Mutating an antibody Fv against a Sphingomonas helix-turn-helix protein

The target was a Cro/C1-type helix-turn-helix DNA-binding domain-containing protein from Sphingomonas. All structures and binding effects described here were computed, and none has been tested experimentally.

Target sequence: MTAPLRPLPRLKQLAREINVTVPTLARVIGRSETYFRKRWNADTYLLDLPGEEIETLARFFGVPASELGG

Starting design: VH: QVQLVESGGGLVKPGGSLRLSCAASGFTISDALMNWVRQAPGKGLEWVGRIKINTGSPTTDHAAPVKGRFAISRDDSENTLYLQMNSLKTEDTAVYYCTTKDNSYGGSAFLAFSVWGQGTMVTVSS VL: DIQMTQSPSSLSASVGDRVTITCRAGQSIFDLLNWYQQKPGKAPKLLIYAADELESGVPSRFSGSGSGTDFTLTISSLQREDFATYYCQQGVYLPSFGGGTKVEIK

Modelled complex:
């Protein structure tokens, strides 16, 4: 078995490394800040977003979607 | 007042090396995504590379033409960004700018370059 | 590596003219497109970020539009101080700039 995937911590790491924040990431996936901030602030390591939004974030950061749970 | 000042430019022969400095004031350089952008005389802007906001072992990205020849580092105690240029070529001749987003404004201007130095000229010629 | 195609490469215009500059990305960059103005011997100056957001202190005659791959910078009534070179820039993965548009006095 592989180690547990931690997509939300990974997303936060990617964002921190290039100094991007929730307003920009919400714009990237075409959603409201409120919608995205709820996922960002969730007490979980999972990233509760539709597959299309995960793919979009992965493309934005230049990483495989699998790193974000896609 | 946020300010960036480049220095260390000059004339160097092909194959030579040069280190550029970018002194930052008004903000802490380790909290910012710091970039180098260059502009050859009469030409457009070209992104050169960046150093990310990792305090332990910060990683860097470079444009393909300079990968392996240029290295970006910073000295957090001196609040200074560096560009080490090795194996210089005539096509590296340019004004070199350091630049970043001004975090003091807040808002959604990330990935934009709102703070620029005035540049330092590097001339690579025999 | 995202190619940015900017057009025209140069244009001539008179004070009072409406000027339109376009920028096309080789793949979607969402709305993460920035515009800069540069005068000779000076560093670039950020005008517009996120396709249509005006940077503080930039006159309202500047506006931006677009999303995905096609973006436009518009100067609604060109002023004497607007004769400069304009660049678009994306930062989706590794930053890249368009080739520039030189706006010259007619």
């Amino acid at each position: 078995m592989t180690a547990p995937l931690r997509p939300l911590p990974r997303l936060k790491q990617l964002a921190r490394e290039i100094n991007v924040t929730v307003p920009t990431l919400a714009r990237v996936i075409g959603r409201s800040e409120t919608y995205f901030r709820k996922r960002w602030n969730a007490d979980t390591y999972l990233l509760d977003l539709p597959g299309e939004e995960i793919e979009t974030l992965a493309r934005f950061f230049g990483v495989p979607a699998s790193e974000l749970g896609g | 007042q946020v300010q960036l000042v480049e220095s260390g430019g000059g004339l160097v022969k092909p194959g030579g090396s040069l280190r550029l400095s970018c002194a930052a004031s008004g903000f802490t350089i380790s909290d910012a995504l710091m970039n180098w952008v260059r502009q050859a005389p009469g030409k457009g802007l070209e992104w050169v590379g960046r150093i990310k906001i990792n305090t332990g072992s910060p990683t860097t990205d470079h444009a393909a033409p300079v990968k392996g020849r240029f290295a970006i580092s910073r000295d957090d105690s001196e609040n200074t960004l560096y560009l080490q240029m090795n194996s210089l070529k005539t096509e590296d001749t340019a004004v070199y700018y350091c630049t970043t987003k001004d975090n003091s404004y807040g808002g959604s201007a990330f990935l934009a370059f709102s703070v620029w130095g005035q540049g330092t000229m590097v001339t690579v010629s025999s | 590596d995202i190619q940015m195609t900017q057009s025209p490469s140069s244009l001539s215009a008179s004070v009072g003219d409406r000027v339109t500059i376009t920028c096309r990305a080789g793949q979607s960059i969402f709305d993460l497109l920035n515009w800069y103005q540069q005068k000779p011997g000076k560093a670039p100056k950020l005008l517009i970020y996120a396709a249509d957001e005006l940077e503080s202190g930039v006159p309202s005659r500047f506006s931006g539009s677009g999303s995905g791959t096609d973006f436009t910078l518009t100067i609604s009534s060109l002023q004497r101080e607007d004769f400069a070179t304009y660049y678009c820039q994306q930062g989706v993965y590794l930053p890249s700039f368009g080739g520039g548009t030189k706006v010259e006095i007619k």

Numbering runs sequentially along each chain. Binder residues are marked VH or VL, and unmarked residues belong to the target.

In the starting design, CDR-H1 and CDR-H2 lay against Glu17, Ile18 and Asn19. In CDR-H3, VH Phe110 touched Thr24, while VH Leu111 rested on Val20 and Phe60. VL Phe30 and VL Leu32 covered Val28, and VL Asp31, VL Asp52 and VL Glu53 formed salt bridges with Arg27. This design was the first reference against which mutations were compared.

Trial 1. VH Ser108 to Asp with VL Val92 to Phe was predicted to be strongly beneficial. Both old side chains had only grazed the target. VH Asp108 hydrogen-bonded to the Thr24 side chain and the backbones of Thr21 and Thr24, while VL Phe92 reached Val28. A carboxylate suits the start of a helix, where backbone NH groups lack partners, so capping may have contributed. The pair became the reference.

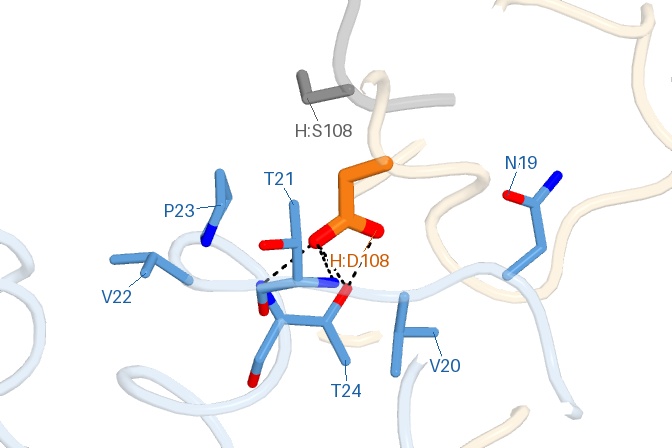
VH Ser108 to Asp near Thr21 and Thr24, with the old side chain gray (overlaid on the new pose), the new one orange and target residues blue. These views use one predicted model apiece and draw its polar contacts as dashes; the description keeps to bonds found in a majority of the models.

Trial 2. VH Leu33 to Asn and VH Phe110 to Leu were together predicted to be deleterious. VH Asn33 still touched Ile18, but offered a polar amide to a hydrophobic partner. VH Leu110 met Thr24 instead of Pro23, giving up a ring-against-proline contact. Either change could have been costly, and the reference stood.

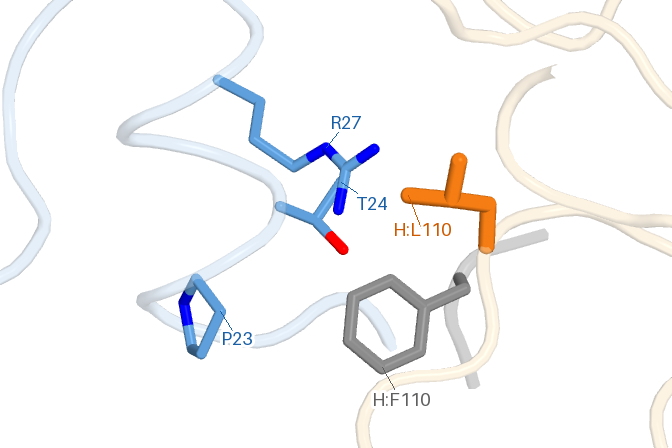
VH Phe110 to Leu beside Pro23, Thr24 and Arg27.

Trial 3. A strongly deleterious effect was predicted for VH Asp108 to Tyr with VL Asp31 to Asn. The tyrosine leaned on Pro23 but made none of the aspartate's hydrogen bonds, and the uncharged VL Asn31 lost the salt bridge to Arg27. Both mutations were discarded.

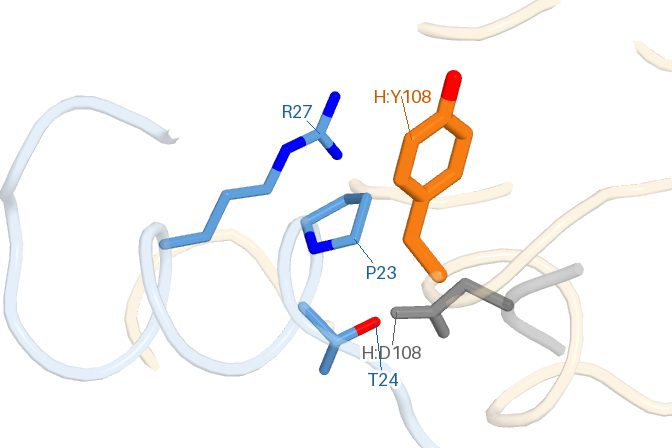
VH Asp108 to Tyr with Pro23, Thr24 and Arg27.

Trial 4. VH Asp108 to Ser plus VL Tyr93 to Glu was predicted to be deleterious. VL Glu93 traded packing against Arg59 and Phe60 for a salt bridge with Arg59, while the serine found no stable partner. The new charge pair apparently could not make up for the lost contacts, and the reference was kept.

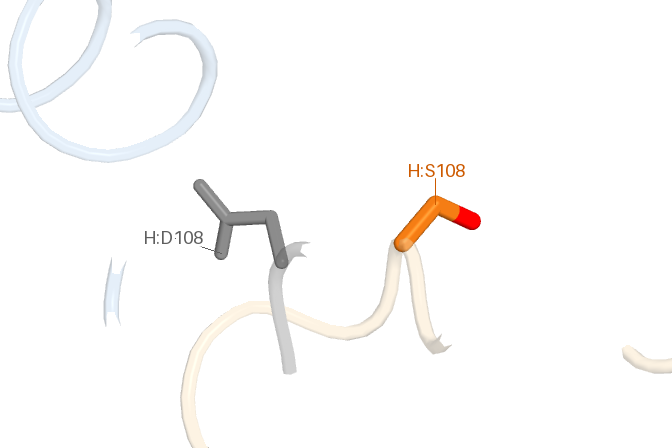
VH Asp108 to Ser, with no target residue close enough to draw.

Trial 5. For VL Leu32 to Val with VL Phe92 to Leu, the prediction was strongly deleterious. The old residues had covered Thr24, Arg27 and Val28. Shrinking both may have loosened that fit, but the mutant had no reliable modeled pose from which to judge. It was dropped.

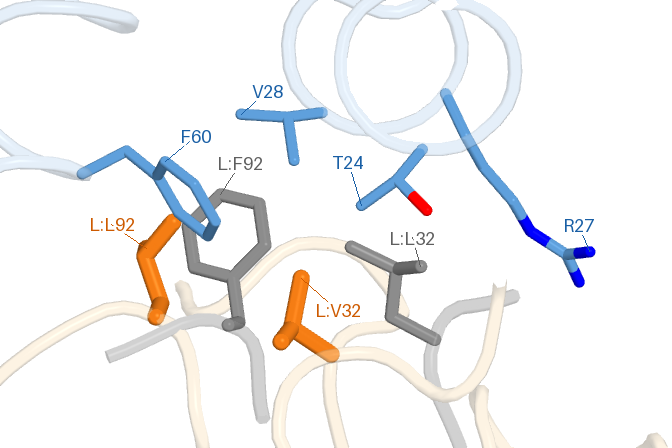
VL Leu32 to Val and VL Phe92 to Leu, with Thr24, Arg27, Val28 and Phe60.

Trial 6. Changing VL Leu32 to Met and VL Phe92 to Tyr was predicted to be deleterious. The methionine retained Thr24 and Arg27, and the tyrosine retained Val28 while adding Phe60. These contacts did not explain the result, and neither mutation was kept.

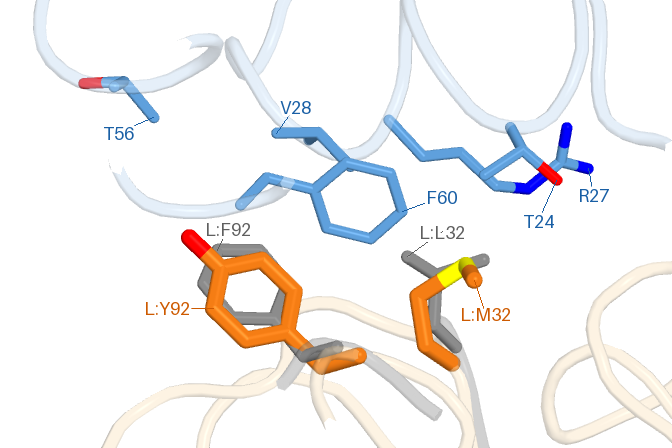
VL Leu32 to Met and VL Phe92 to Tyr near Thr24, Arg27, Val28 and Phe60.

Trial 7. VH Asp108 to Thr with VL Asp31 to Glu was predicted to be deleterious. The threonine merely brushed Pro23, leaving the hydrogen bonds to Thr21 and Thr24 unmade. VL Glu31 kept its charge yet lost the Arg27 salt bridge, suggesting that side-chain length mattered too. The reference was unchanged.

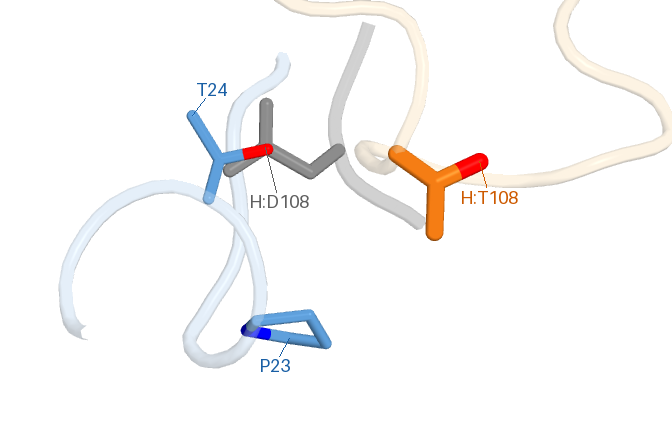
VH Asp108 to Thr beside Pro23 and Thr24.

Trial 8. Mutating VH Gly106 to Gln and VH Leu111 to Thr was predicted to be strongly deleterious. VH position 106 made no lasting contact in either form. The leucine had spanned Ile18, Val20 and Phe60, and the shorter, more polar threonine let go of all of them. That vacated hydrophobic patch was the likelier cause, and the pair was rejected.

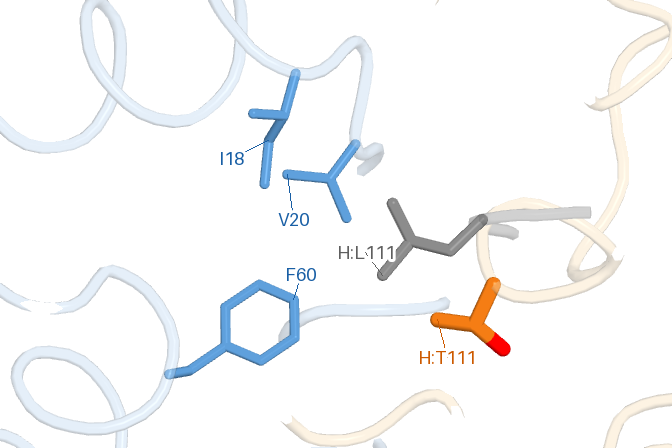
VH Leu111 to Thr with Ile18, Val20 and Phe60.

Trial 9. The prediction for VH Asn103 to Thr with VL Leu32 to Ile was strongly beneficial. VH Thr103 hydrogen-bonded to Asn19, where the reference's asparagine had no stable contact. VL Ile32 stayed on Arg27 and exchanged Thr24 for Val28, a natural hydrophobic partner. VH Asp108 also gained a hydrogen bond to the Thr21 side chain, although VL Asp31 lost its salt bridge. Both mutations entered the reference.

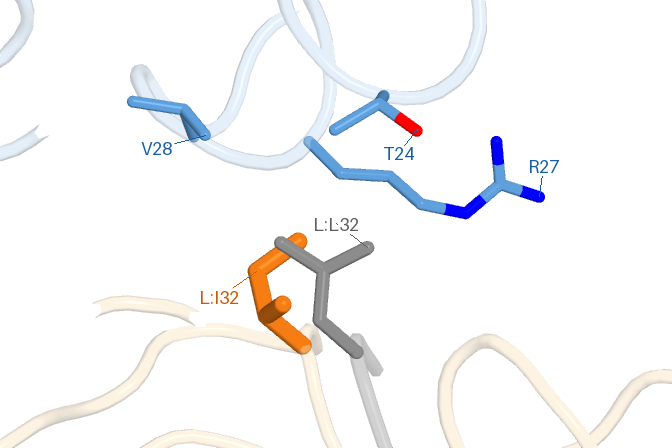
VL Leu32 to Ile against Thr24, Arg27 and Val28.

Trial 10. VH Phe110 to His with VL Phe92 to Leu was predicted to be strongly deleterious, and no dependable pose emerged. VH Phe110 had rested on Pro23, and VL Phe92 on Val28, Thr56 and Phe60. As in trial 5, VL Leu92 accompanied an uncertain pose, but it was never tested alone. The reference stood.

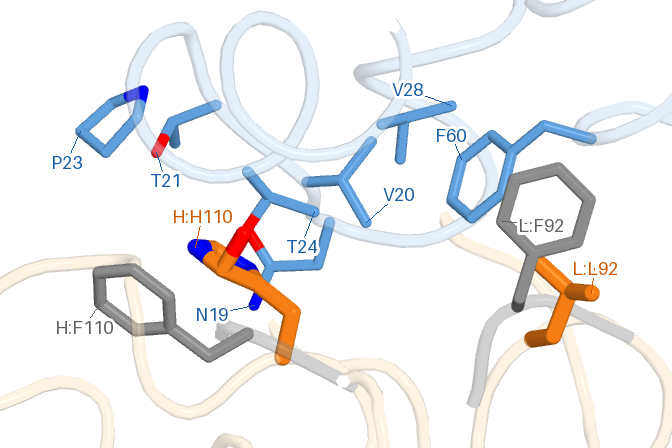
VH Phe110 to His and VL Phe92 to Leu, with Pro23, Thr24, Val28 and Phe60.

Trial 11. Together, VH Leu111 to Pro and VL Tyr93 to Arg were predicted to be deleterious. The proline touched Thr24 but abandoned Val20 and Phe60, again uncovering the hydrophobic patch. VL Arg93 hardly met Arg59, where the tyrosine had packed, perhaps because like charges repel. Neither was retained.

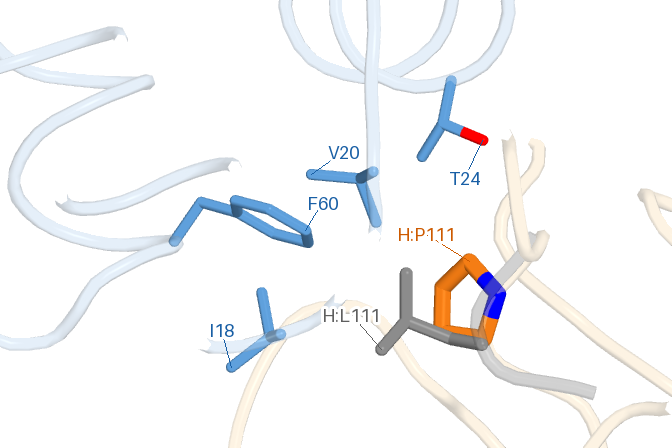
VH Leu111 to Pro with Ile18, Val20, Thr24 and Phe60.

Trial 12. VH Ala109 to Thr with VL Phe30 to Asn was predicted to be beneficial. VH Thr109 continued to touch Asn19 and hydrogen-bond to its backbone. VL Asn30 gave up packing on Ile29, Gly30 and Thr56 but hydrogen-bonded to the backbone of Val28, near a helix end where carbonyls are often exposed. VH Phe110 gained Thr24 and Arg27, while VH Thr103 lost its bond to Asn19. This became the reference.

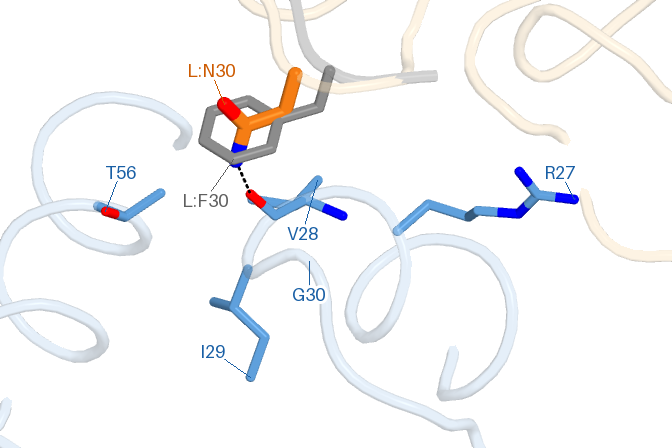
VL Phe30 to Asn near Val28, Ile29, Gly30 and Thr56.

Trial 13. Changing VL Asp31 to Lys and VL Gly91 to Arg was predicted to be strongly deleterious. The lysine replaced a salt-bridge partner of Arg27 with a like charge that scarcely reached it. VL Arg91, like the glycine, only skimmed Phe60. Added positive charge probably suited this arginine-bearing face poorly, and both were discarded.

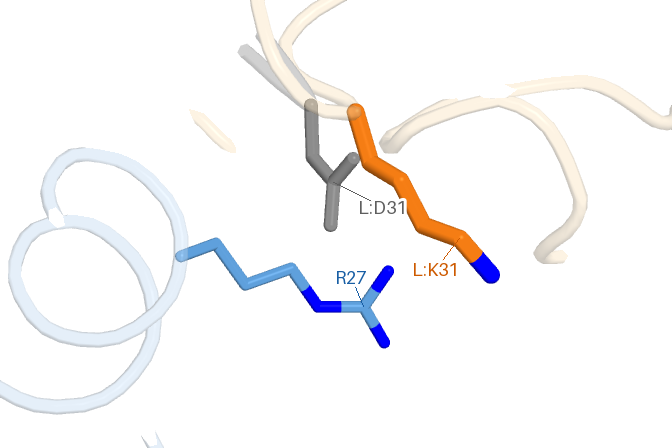
VL Asp31 to Lys beside Arg27.

Trial 14. A deleterious effect was predicted for VH Asn54 to Asp with VL Ile32 to Val. The asparagine had packed on Glu17, whereas the aspartate set a negative charge beside it. The smaller valine held Val28 but lost Arg27. Repulsion and reduced packing were both plausible causes, and the reference remained.

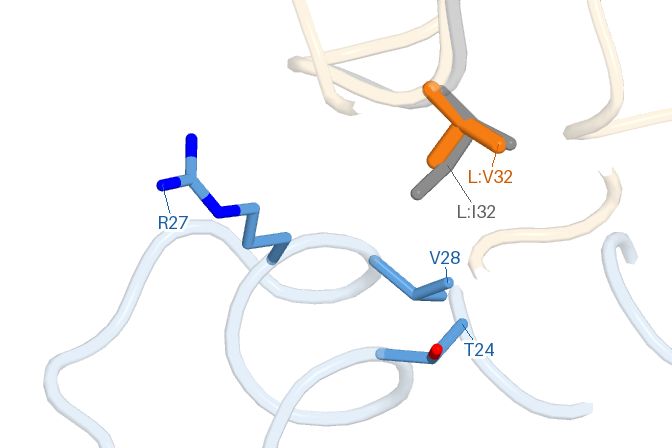
VL Ile32 to Val with Thr24, Arg27 and Val28.

Trial 15. VH Ile53 to Asp plus VH Asn54 to Ile was predicted to be deleterious. VH Asp53 preserved the backbone hydrogen bond to Glu17, as main-chain bonds can survive substitution, but brought a like charge close and lost packing on Asn19. VH Ile54 no longer rested on Glu17. The pair was set aside.

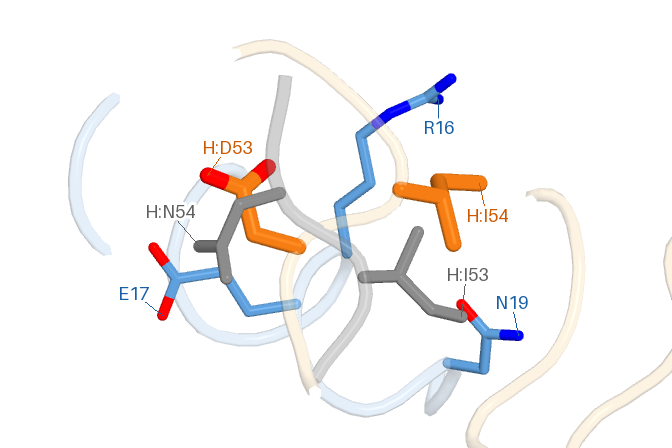
VH Ile53 to Asp and VH Asn54 to Ile near Arg16, Glu17 and Asn19.

Trial 16. Reverting VH Asp108 to Ser and VL Asn30 to Phe was predicted to be strongly deleterious. The serine kept only a hydrogen bond to Thr24. VL Phe30 recovered its broad packing but lost the bond to the Val28 backbone. Backbone hydrogen bonds seemed to be worth more here than extra contact area, and the reference was kept.

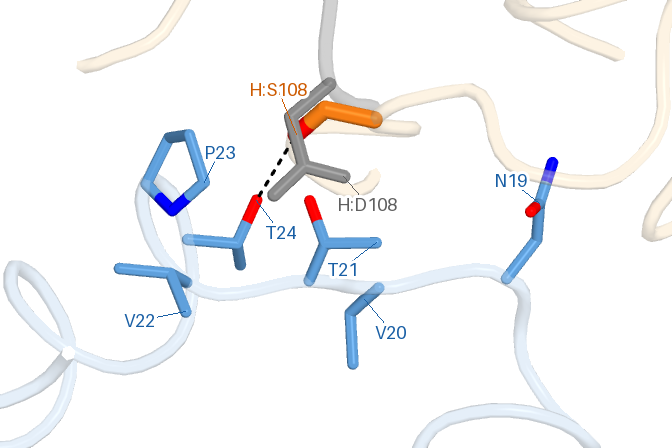
VH Asp108 to Ser near Thr21, Pro23 and Thr24.

Trial 17. VH Asp108 to Thr with VL Ile32 to Asp was predicted to be strongly deleterious. The mutations removed the carboxylate serving Thr21 and Thr24 and put a charge where isoleucine had met Val28. Without a trustworthy pose, that explanation remained tentative. Both were rejected.

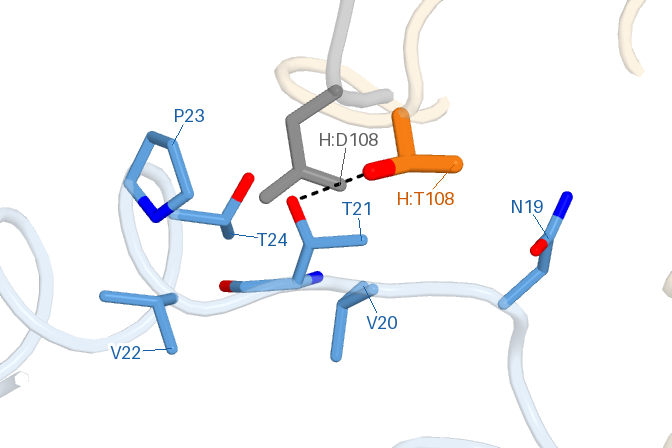
VH Asp108 to Thr with Thr21, Pro23 and Thr24.

The best design was the reference from trial 12. It carried VH Thr103, VH Asp108, VH Thr109, VL Asn30, VL Ile32 and VL Phe92, had a confidently modeled interface, and was predicted to bind far better than the starting design.

Final design: VH: QVQLVESGGGLVKPGGSLRLSCAASGFTISDALMNWVRQAPGKGLEWVGRIKINTGSPTTDHAAPVKGRFAISRDDSENTLYLQMNSLKTEDTAVYYCTTKDTSYGGDTFLAFSVWGQGTMVTVSS VL: DIQMTQSPSSLSASVGDRVTITCRAGQSINDILNWYQQKPGKAPKLLIYAADELESGVPSRFSGSGSGTDFTLTISSLQREDFATYYCQQGFYLPSFGGGTKVEIK

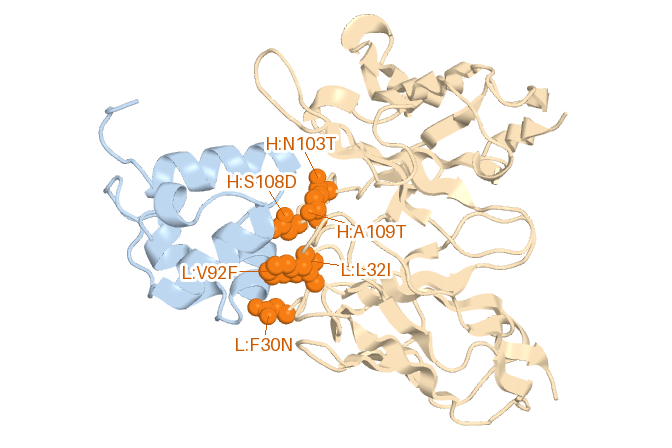
The final complex, with the target pale blue, the binder pale orange and side chains that differ from the start as orange spheres.

Because mutations came in pairs, the preferences at single positions are inferences. The predictions favor aspartate at VH 108, bonding to Thr21 and Thr24, since every design that replaced it fared worse. They favor hydrophobic side chains nearby: VH Leu111 on Val20 and Phe60, VH Phe110 on Pro23, VL Ile32 on Arg27 and Val28, and VL Phe92 across Val28, Thr56, Arg59 and Phe60. Small polar residues at VH 109 and VL 30 suit the backbones of Asn19 and Val28, and Arg27 calls for acidic partners, supplied by VL Asp31, VL Asp52 and VL Glu53. The predictions disfavor acids at VH 53 or VH 54 beside Glu17, positive charges near Arg27 or Arg59, and smaller or more polar replacements at the hydrophobic positions.